The target is FliS, a bacterial chaperone that assists flagellin secretion. The site lies mainly on its helices, where a patch of hydrophobic side chains and a tyrosine is bordered by charged residues.

Target sequence: MTYVDSYLQSKVMGADGVELITMLYDRAIVSLNIAKDSIMKGLDDPELVKKKAVELSRATDILYYLNDILDKQRGGQIAENLSLIYTTLAGELVKANLFNDTEIISKSIEILNNIKSAWEDVRNQLKEKQNEPKRTFAGAV

Starting nanobody sequence: DVQLVESGGGLVQPGGSLRLSCAASESITNSDVMAWYRQGPGEQRELVAVIVRGNIEAYADSVKGRFTISRDNAKNMVYLLMSNLRPEDTAVYYCNRFNSGPWGQGTQVTVSS

Structure prediction before any mutation:
């Protein structure tokens, strides 16, 4: 919650950047759910082994991209904290792939959902500022 | 500076489909983030689809499940396949590198019964 509110207050990114971030979080969470479902269905099917690996790789690619676009100079400690979260999650997903550990995947989804909610709040605030209606006075009609 | 030219718009009935094309004047690589935006009448331009590193596609909630972004780097082309179109999809559609200018002329999509 506080991570992205402070990042916005530093004015590190605009509304289009926040929209991209929320779209990428959604895509990463979809990939993680597909990987988790593949493990739970059973990995004796080689197509499920492949799907699991592809989707975990896709999620880690998204995490590294999110890390790459952070403005650490302007975002300060908040950007560093997000960077640590993204790189730690990417490392944990390597373990999840090696050991077929769905608990790691579930925890990663939970963490991403929590941060996503903070980005969604920021996105909504930015849309309100851009599209804030003029105050309607009585008799303004 | 890469120049991008959008085409493929038109008038279509609700429920119909269109494929938009975006031709680039220079090479597009996987390191490029390519995006489709739209601007409806009296509205601000909004991001609707992106394609990121390794052909990772992401979509705005308003178009998920109906739109598909793709690219062909060998042809320097980006595409937006739009299905199950609604009147709310009526807009000028723009292709661009994410967070880049300048904007092209766009291509008009009109969904009208």
């Amino acid at each position: 919650m506080t991570y992205v509110d402070s990042y916005l207050q530093s004015k590190v990114m605009g509304a289009d950047g926040v929209e991209l971030i929320t779209m990428l979080y959604d895509r990463a969470i979809v990939s993680l759910n597909i990987a988790k479902d593949s493990i739970m269905k059973g990995l004796d099917d080689p197509e499920l082994v492949k799907k699991k690996a592809v989707e975990l790789s896709r999620a880690t690619d998204i995490l590294y991209y999110l890390n790459d676009i952070l403005d650490k100079q302007r975002g300060g400690q908040i950007a560093e904290n997000l960077s640590l979260i993204y790189t730690t999650l990417a490392g944990e997903l390597v373990k999840a792939n090696l050991f077929n550990d769905t608990e790691i995947i579930s925890k990663s989804i939970e963490i991403l959902n929590n941060i996503k909610s903070a980005w969604e709040d920021v996105r909504n605030q930015l849309k309100e500022k851009q599209n804030e209606p003029k105050r309607t006075f009585a008799g303004a009609v | 500076d890469v120049q991008l030219v959008e085409s493929g718009g038109g008038l279509v009935q609700p429920g119909g489909s269109l494929r938009l094309s975006c031709a680039a004047s220079e090479s597009i690589t996987n390191s490029d983030v390519m995006a489709w935006y739209r601007q409806g009448p009296g509205e601000q331009r909004e991001l609707v689809a992106v394609i990121v590193r390794g052909n990772i596609e992401a979509y705005a909630d308003s178009v998920k499940g109906r739109f598909t972004i793709s690219r062909d780097n060998a042809k320097n082309m980006v595409y937006l396949l739009m299905s199950n179109l609604r009147p709310e999809d009526t807009a000028v559609y723009y292709c661009n590198r994410f967070n880049s200018g300048p904007w092209g002329q766009g291509t008009q999509v009109t969904v009208s019964s």

All structures and effects on binding are computed estimates, not measurements. Numbering is sequential along each chain and follows no antibody scheme. Each round is compared with the reference, the best design so far.

Round 1 makes V33T+V52I in the starting design, and the change is predicted to help binding. Binder Val33 in CDR1 and Val52 in CDR2 both rest against target Tyr65. Thr33 keeps that contact and adds a hydrogen bond to the tyrosine, while the longer Ile52 also reaches target Leu24. Either addition could explain the gain. Both mutations are carried forward in the new reference.

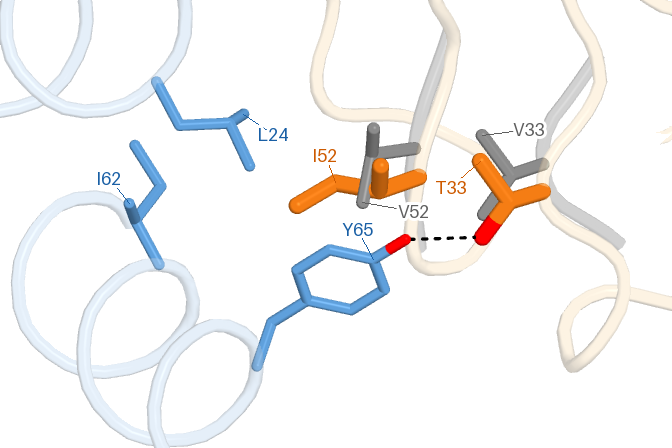
V33T and V52I beside target Leu24, Ile62 and Tyr65, with old side chains in gray, new ones in orange and target residues in blue. These views use one predicted model apiece and draw its polar contacts as dashes; the text follows the consensus of the predictions, so the two can differ.

Carrying T33V+V50I+Y59S in round 2, the binder is expected to bind about as well as the reference. Val33 gives up the hydrogen bond to target Tyr65, while Ile50 in CDR2 adds target Leu24 to its contacts with Leu20 and Met23. Binder position 59 only grazes Met23 with either side chain. The loss and gain may cancel, or each may be small. The reference stands.

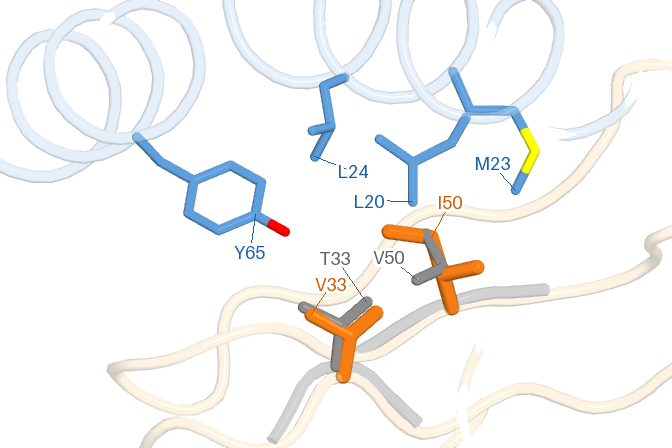
T33V and V50I with target Leu20, Met23, Leu24 and Tyr65.

In round 3, calculations indicate that T33E+E57T disfavors complex formation. Glu33 retains the hydrogen bond and packing with target Tyr65, CDR2 position 57 stays at the fringe of target Arg27, and binder Ile56 gains a contact with target Asp61. These contacts do not explain the decline, and the pair is dropped.

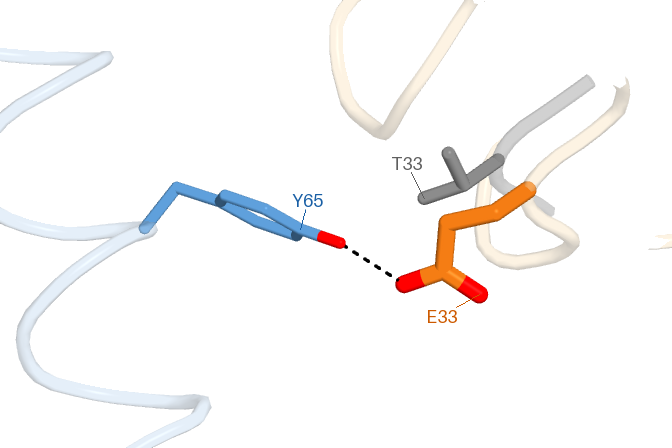
T33E next to target Tyr65.

Under T33I+A58I+Y59M in round 4, predicted affinity falls sharply. The variant cannot be placed reliably on the target, so its contacts are unknown. In the reference, binder Thr33 hydrogen-bonds to target Tyr65, and the small Ala58 of CDR2 sits against target Met23. Loss of the hydroxyl or crowding at position 58 is plausible, but neither is tested alone.

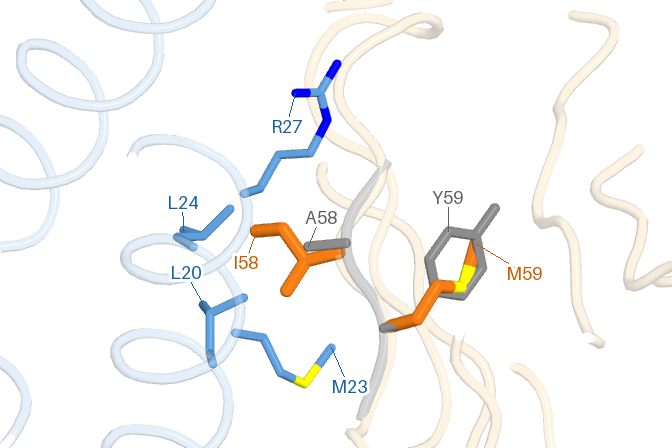
A58I and Y59M, laid onto the earlier design's pose, with target Leu20, Met23, Leu24 and Arg27.

With T33W+I52W in round 5, recognition of the target is expected to deteriorate severely. No dependable binding arrangement emerges. Binder Thr33 and Ile52 both meet target Tyr65 in the reference, and two indole rings may be more than the space around it can hold.

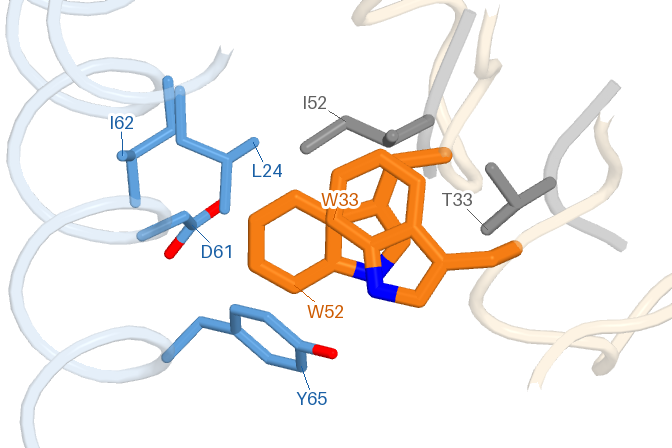
T33W and I52W with target Leu24, Asp61, Ile62 and Tyr65.

The I56E+F98V change of round 6 greatly hurts modelled binding. In CDR2, Glu56 trades hydrophobic contact with target Ile62 for salt bridges to target Arg27 and Arg58, but also approaches the like charge of target Asp61. In CDR3, Phe98 covers target Asp16, Gly17 and Leu20, whereas Val98 scarcely reaches Leu20. Binder Val50 also loses target Met23. The new salt bridges apparently cannot offset these costs.

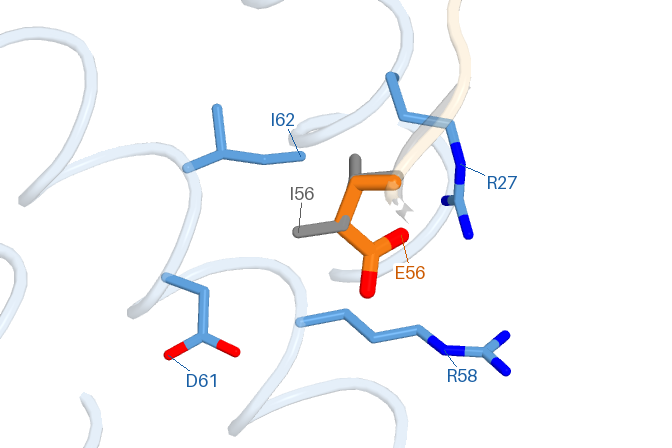
I56E among target Arg27, Arg58, Asp61 and Ile62.

Carrying N55G+S100A+G101T in round 7, the binder is predicted to bind better than the reference. Position 55 in CDR2 and positions 100 and 101 in CDR3 make no persistent target contact before or after, so direct contacts do not account for the gain. Adding one glycine and removing another might alter the shapes the loops prefer. All three mutations enter the reference.

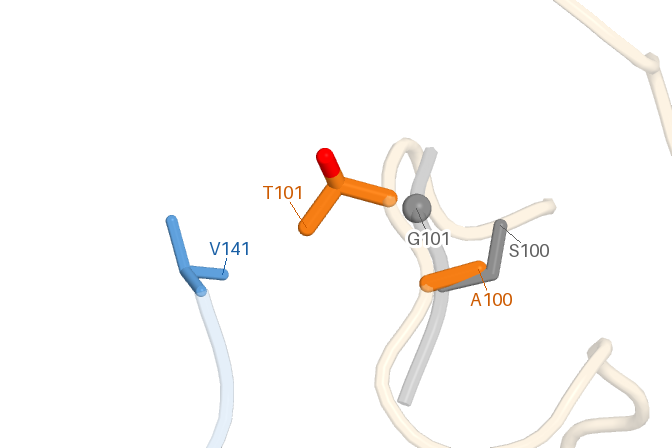
S100A and G101T with target Val141.

For round 8, calculations indicate that R53F+F98L strongly disfavors the complex. Phe53 in CDR2 lies against target Asp61 and Tyr65 but cannot form the arginine's salt bridge to target Asp68. Leu98 keeps target Leu20 and gives up Asp16 and Gly17. Elsewhere, binder Ile56 gains target Arg58, while binder Leu47 and Ile52 lose target Glu19 and Leu24, respectively. The missing charge pair and reduced packing may both contribute.

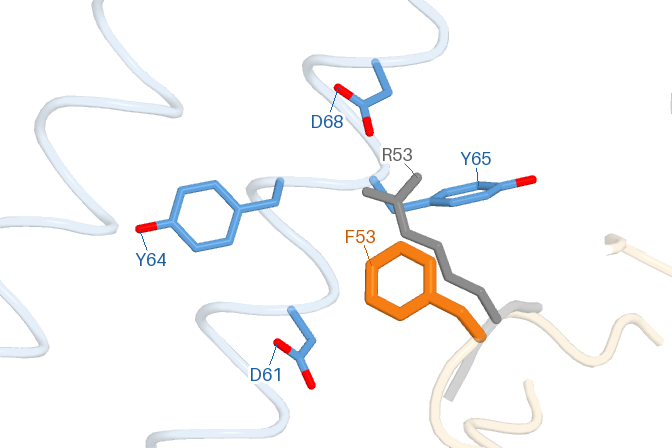
R53F with target Asp61, Tyr64, Tyr65 and Asp68.

Under I52W+T101V in round 9, computed affinity drops steeply, and the binder has no trustworthy placement. In the reference, Ile52 fits against target Leu24 and Tyr65, while binder Thr101 has no lasting partner. Tryptophan at 52, shared with round 5, is the likelier cause, perhaps because it is too bulky for that space.

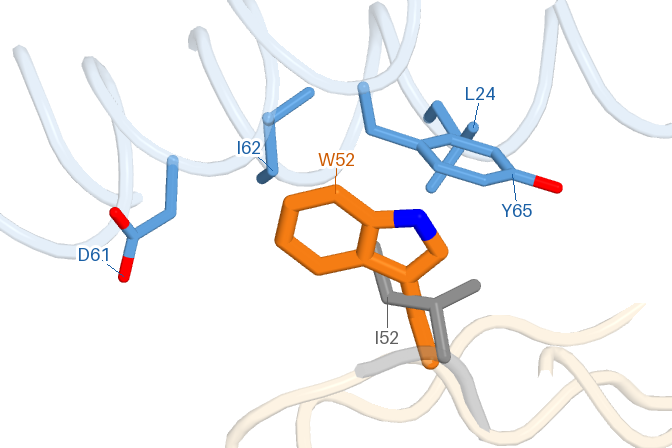
I52W beside target Leu24, Asp61, Ile62 and Tyr65.

When round 10 introduces I56D+E57A+A58Y, predicted recognition deteriorates greatly. Without a reliable complex, the explanation rests on the reference. Asp56 would put a charge where isoleucine meets target Ile62, and Tyr58 would put a large ring where a methyl group meets target Met23. Binder position 57 has only a marginal contact to lose.

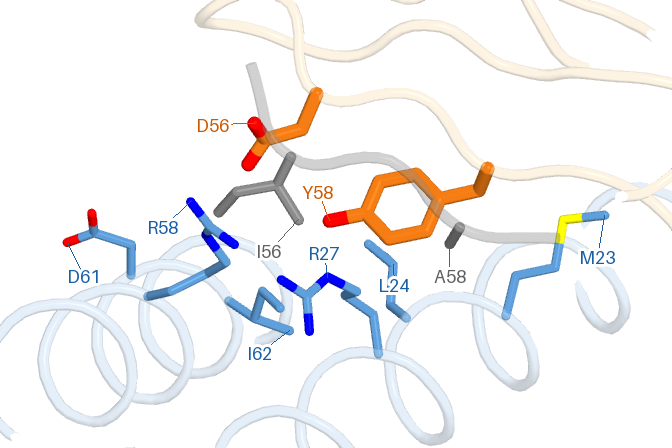
I56D and A58Y with target Met23, Leu24, Arg27, Arg58, Asp61 and Ile62.

In round 11, the F98W+N99L change is predicted to hurt binding badly. Trp98 touches target Asp16, Gly17 and Leu20, as phenylalanine does, and binder position 99 has no stable contact in either form. The contacts leave this large loss unexplained, although either mutation could disturb the conformation of CDR3.

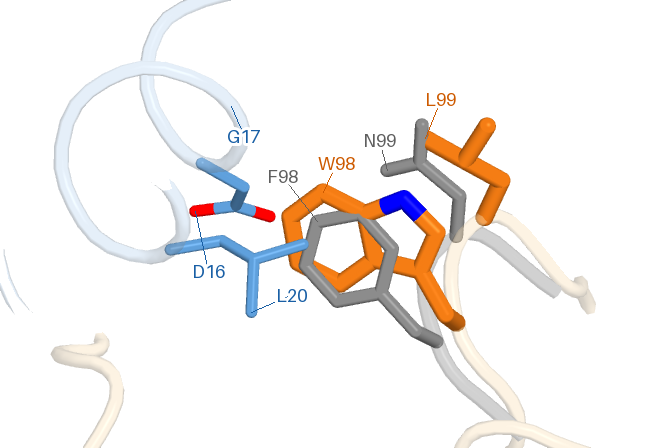
F98W and N99L with target Asp16, Gly17 and Leu20.

Carrying I52D+T101Y in round 12, the binder is expected to bind far worse than the reference. Its position on the target is unresolved. Asp52 would replace a hydrophobic contact with target Leu24 and Tyr65 by a carboxylate, which is costly to remove from water. An effect of binder Tyr101 cannot be excluded.

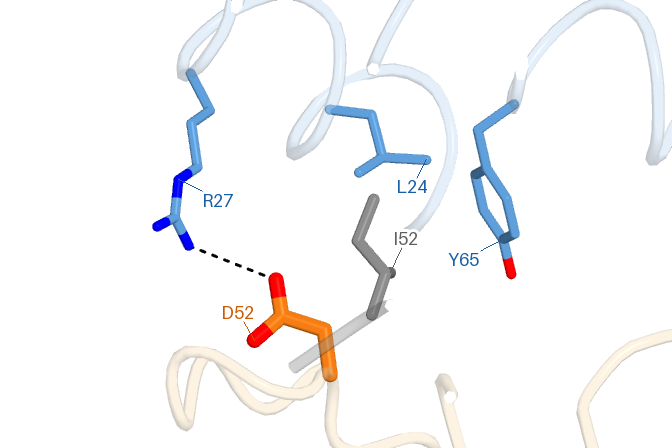
I52D near target Leu24, Arg27 and Tyr65.

Calculations for round 13 indicate that T33S+R53K+F98Y disfavors complex formation. Ser33 preserves the hydrogen bond to target Tyr65, and Tyr98 stays on target Leu20 while hydrogen-bonding to the backbone of Asp16 and Gly17. Lys53, however, holds neither target Tyr65 nor Asp68, and binder Val50 loses target Met23. This suggests that positive charge alone does not replace arginine, whose flat guanidinium group suits both packing and ion pairing.

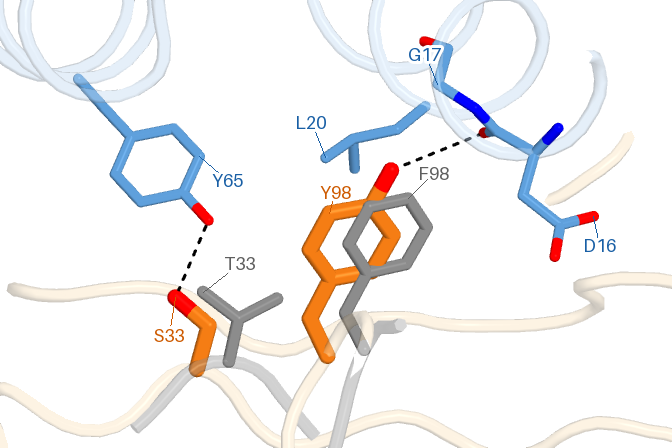
T33S and F98Y with target Asp16, Gly17, Leu20 and Tyr65.

Under T33W+I52W+I56Q in round 14, modelled affinity moves far downward. As with the same two tryptophans in round 5, no credible complex is obtained. Crowding near target Tyr65 is again a possible cause, and placing a polar glutamine where binder Ile56 meets target Ile62 brings no rescue.

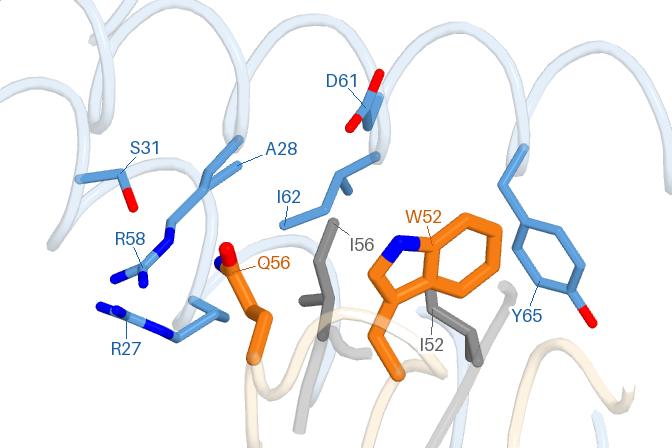
I52W and I56Q with target Arg27, Arg58, Asp61, Ile62 and Tyr65.

With T33F+F98S in round 15, recognition is expected to deteriorate. Ser98 loses the phenylalanine's contacts with target Asp16, Gly17 and Leu20. Phe33 gives up the hydrogen bond to target Tyr65 and instead leans on Leu20. Its ring may partly replace the one removed from CDR3, which could explain why the decline is not larger.

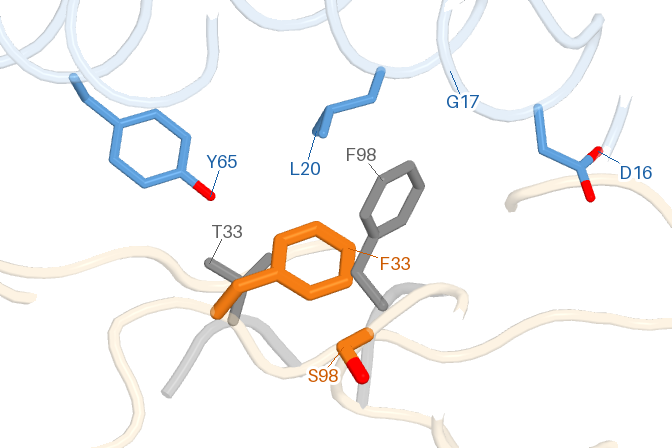
T33F and F98S with target Asp16, Gly17, Leu20 and Tyr65.

The best design overall is the reference from round 7, carrying V33T+V52I+N55G+S100A+G101T. It is predicted to bind far better than the starting nanobody, and its interface is modelled with confidence.

Final sequence: DVQLVESGGGLVQPGGSLRLSCAASESITNSDTMAWYRQGPGEQRELVAVIIRGGIEAYADSVKGRFTISRDNAKNMVYLLMSNLRPEDTAVYYCNRFNATPWGQGTQVTVSS

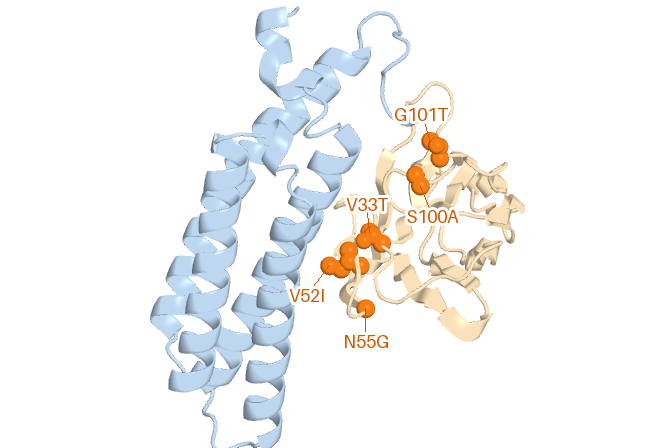
The final complex, with the target in pale blue, the binder in pale orange and side chains that differ from the start as orange spheres.

The predictions favor a binder that covers the hydrophobic patch of FliS with small and medium aliphatic side chains. Framework Leu47 and CDR2 Val50 meet target Leu20 and Met23, binder Ala58 adds to the Met23 contact, and binder Ile56 rests on target Ile62. Three binder residues engage target Tyr65: Thr33 offers a hydroxyl, Ile52 spans to target Leu24, and Arg53 also pairs with target Asp68. Binder Phe98 lays a ring over target Asp16, Gly17 and Leu20, and framework Lys64 forms a salt bridge with target Asp26. Binder Gly55, Ala100 and Thr101 are favored as a group, apparently through an indirect effect.

Because every round combines mutations, the cautions for single positions remain inferences. The predictions argue against tryptophan or aspartate at binder position 52, polar or acidic residues at 56, bulky residues at 58, and replacing Arg53 or Phe98, even with close chemical relatives. They favor keeping the compact hydrophobic core and adding polar contacts only where its packing is preserved.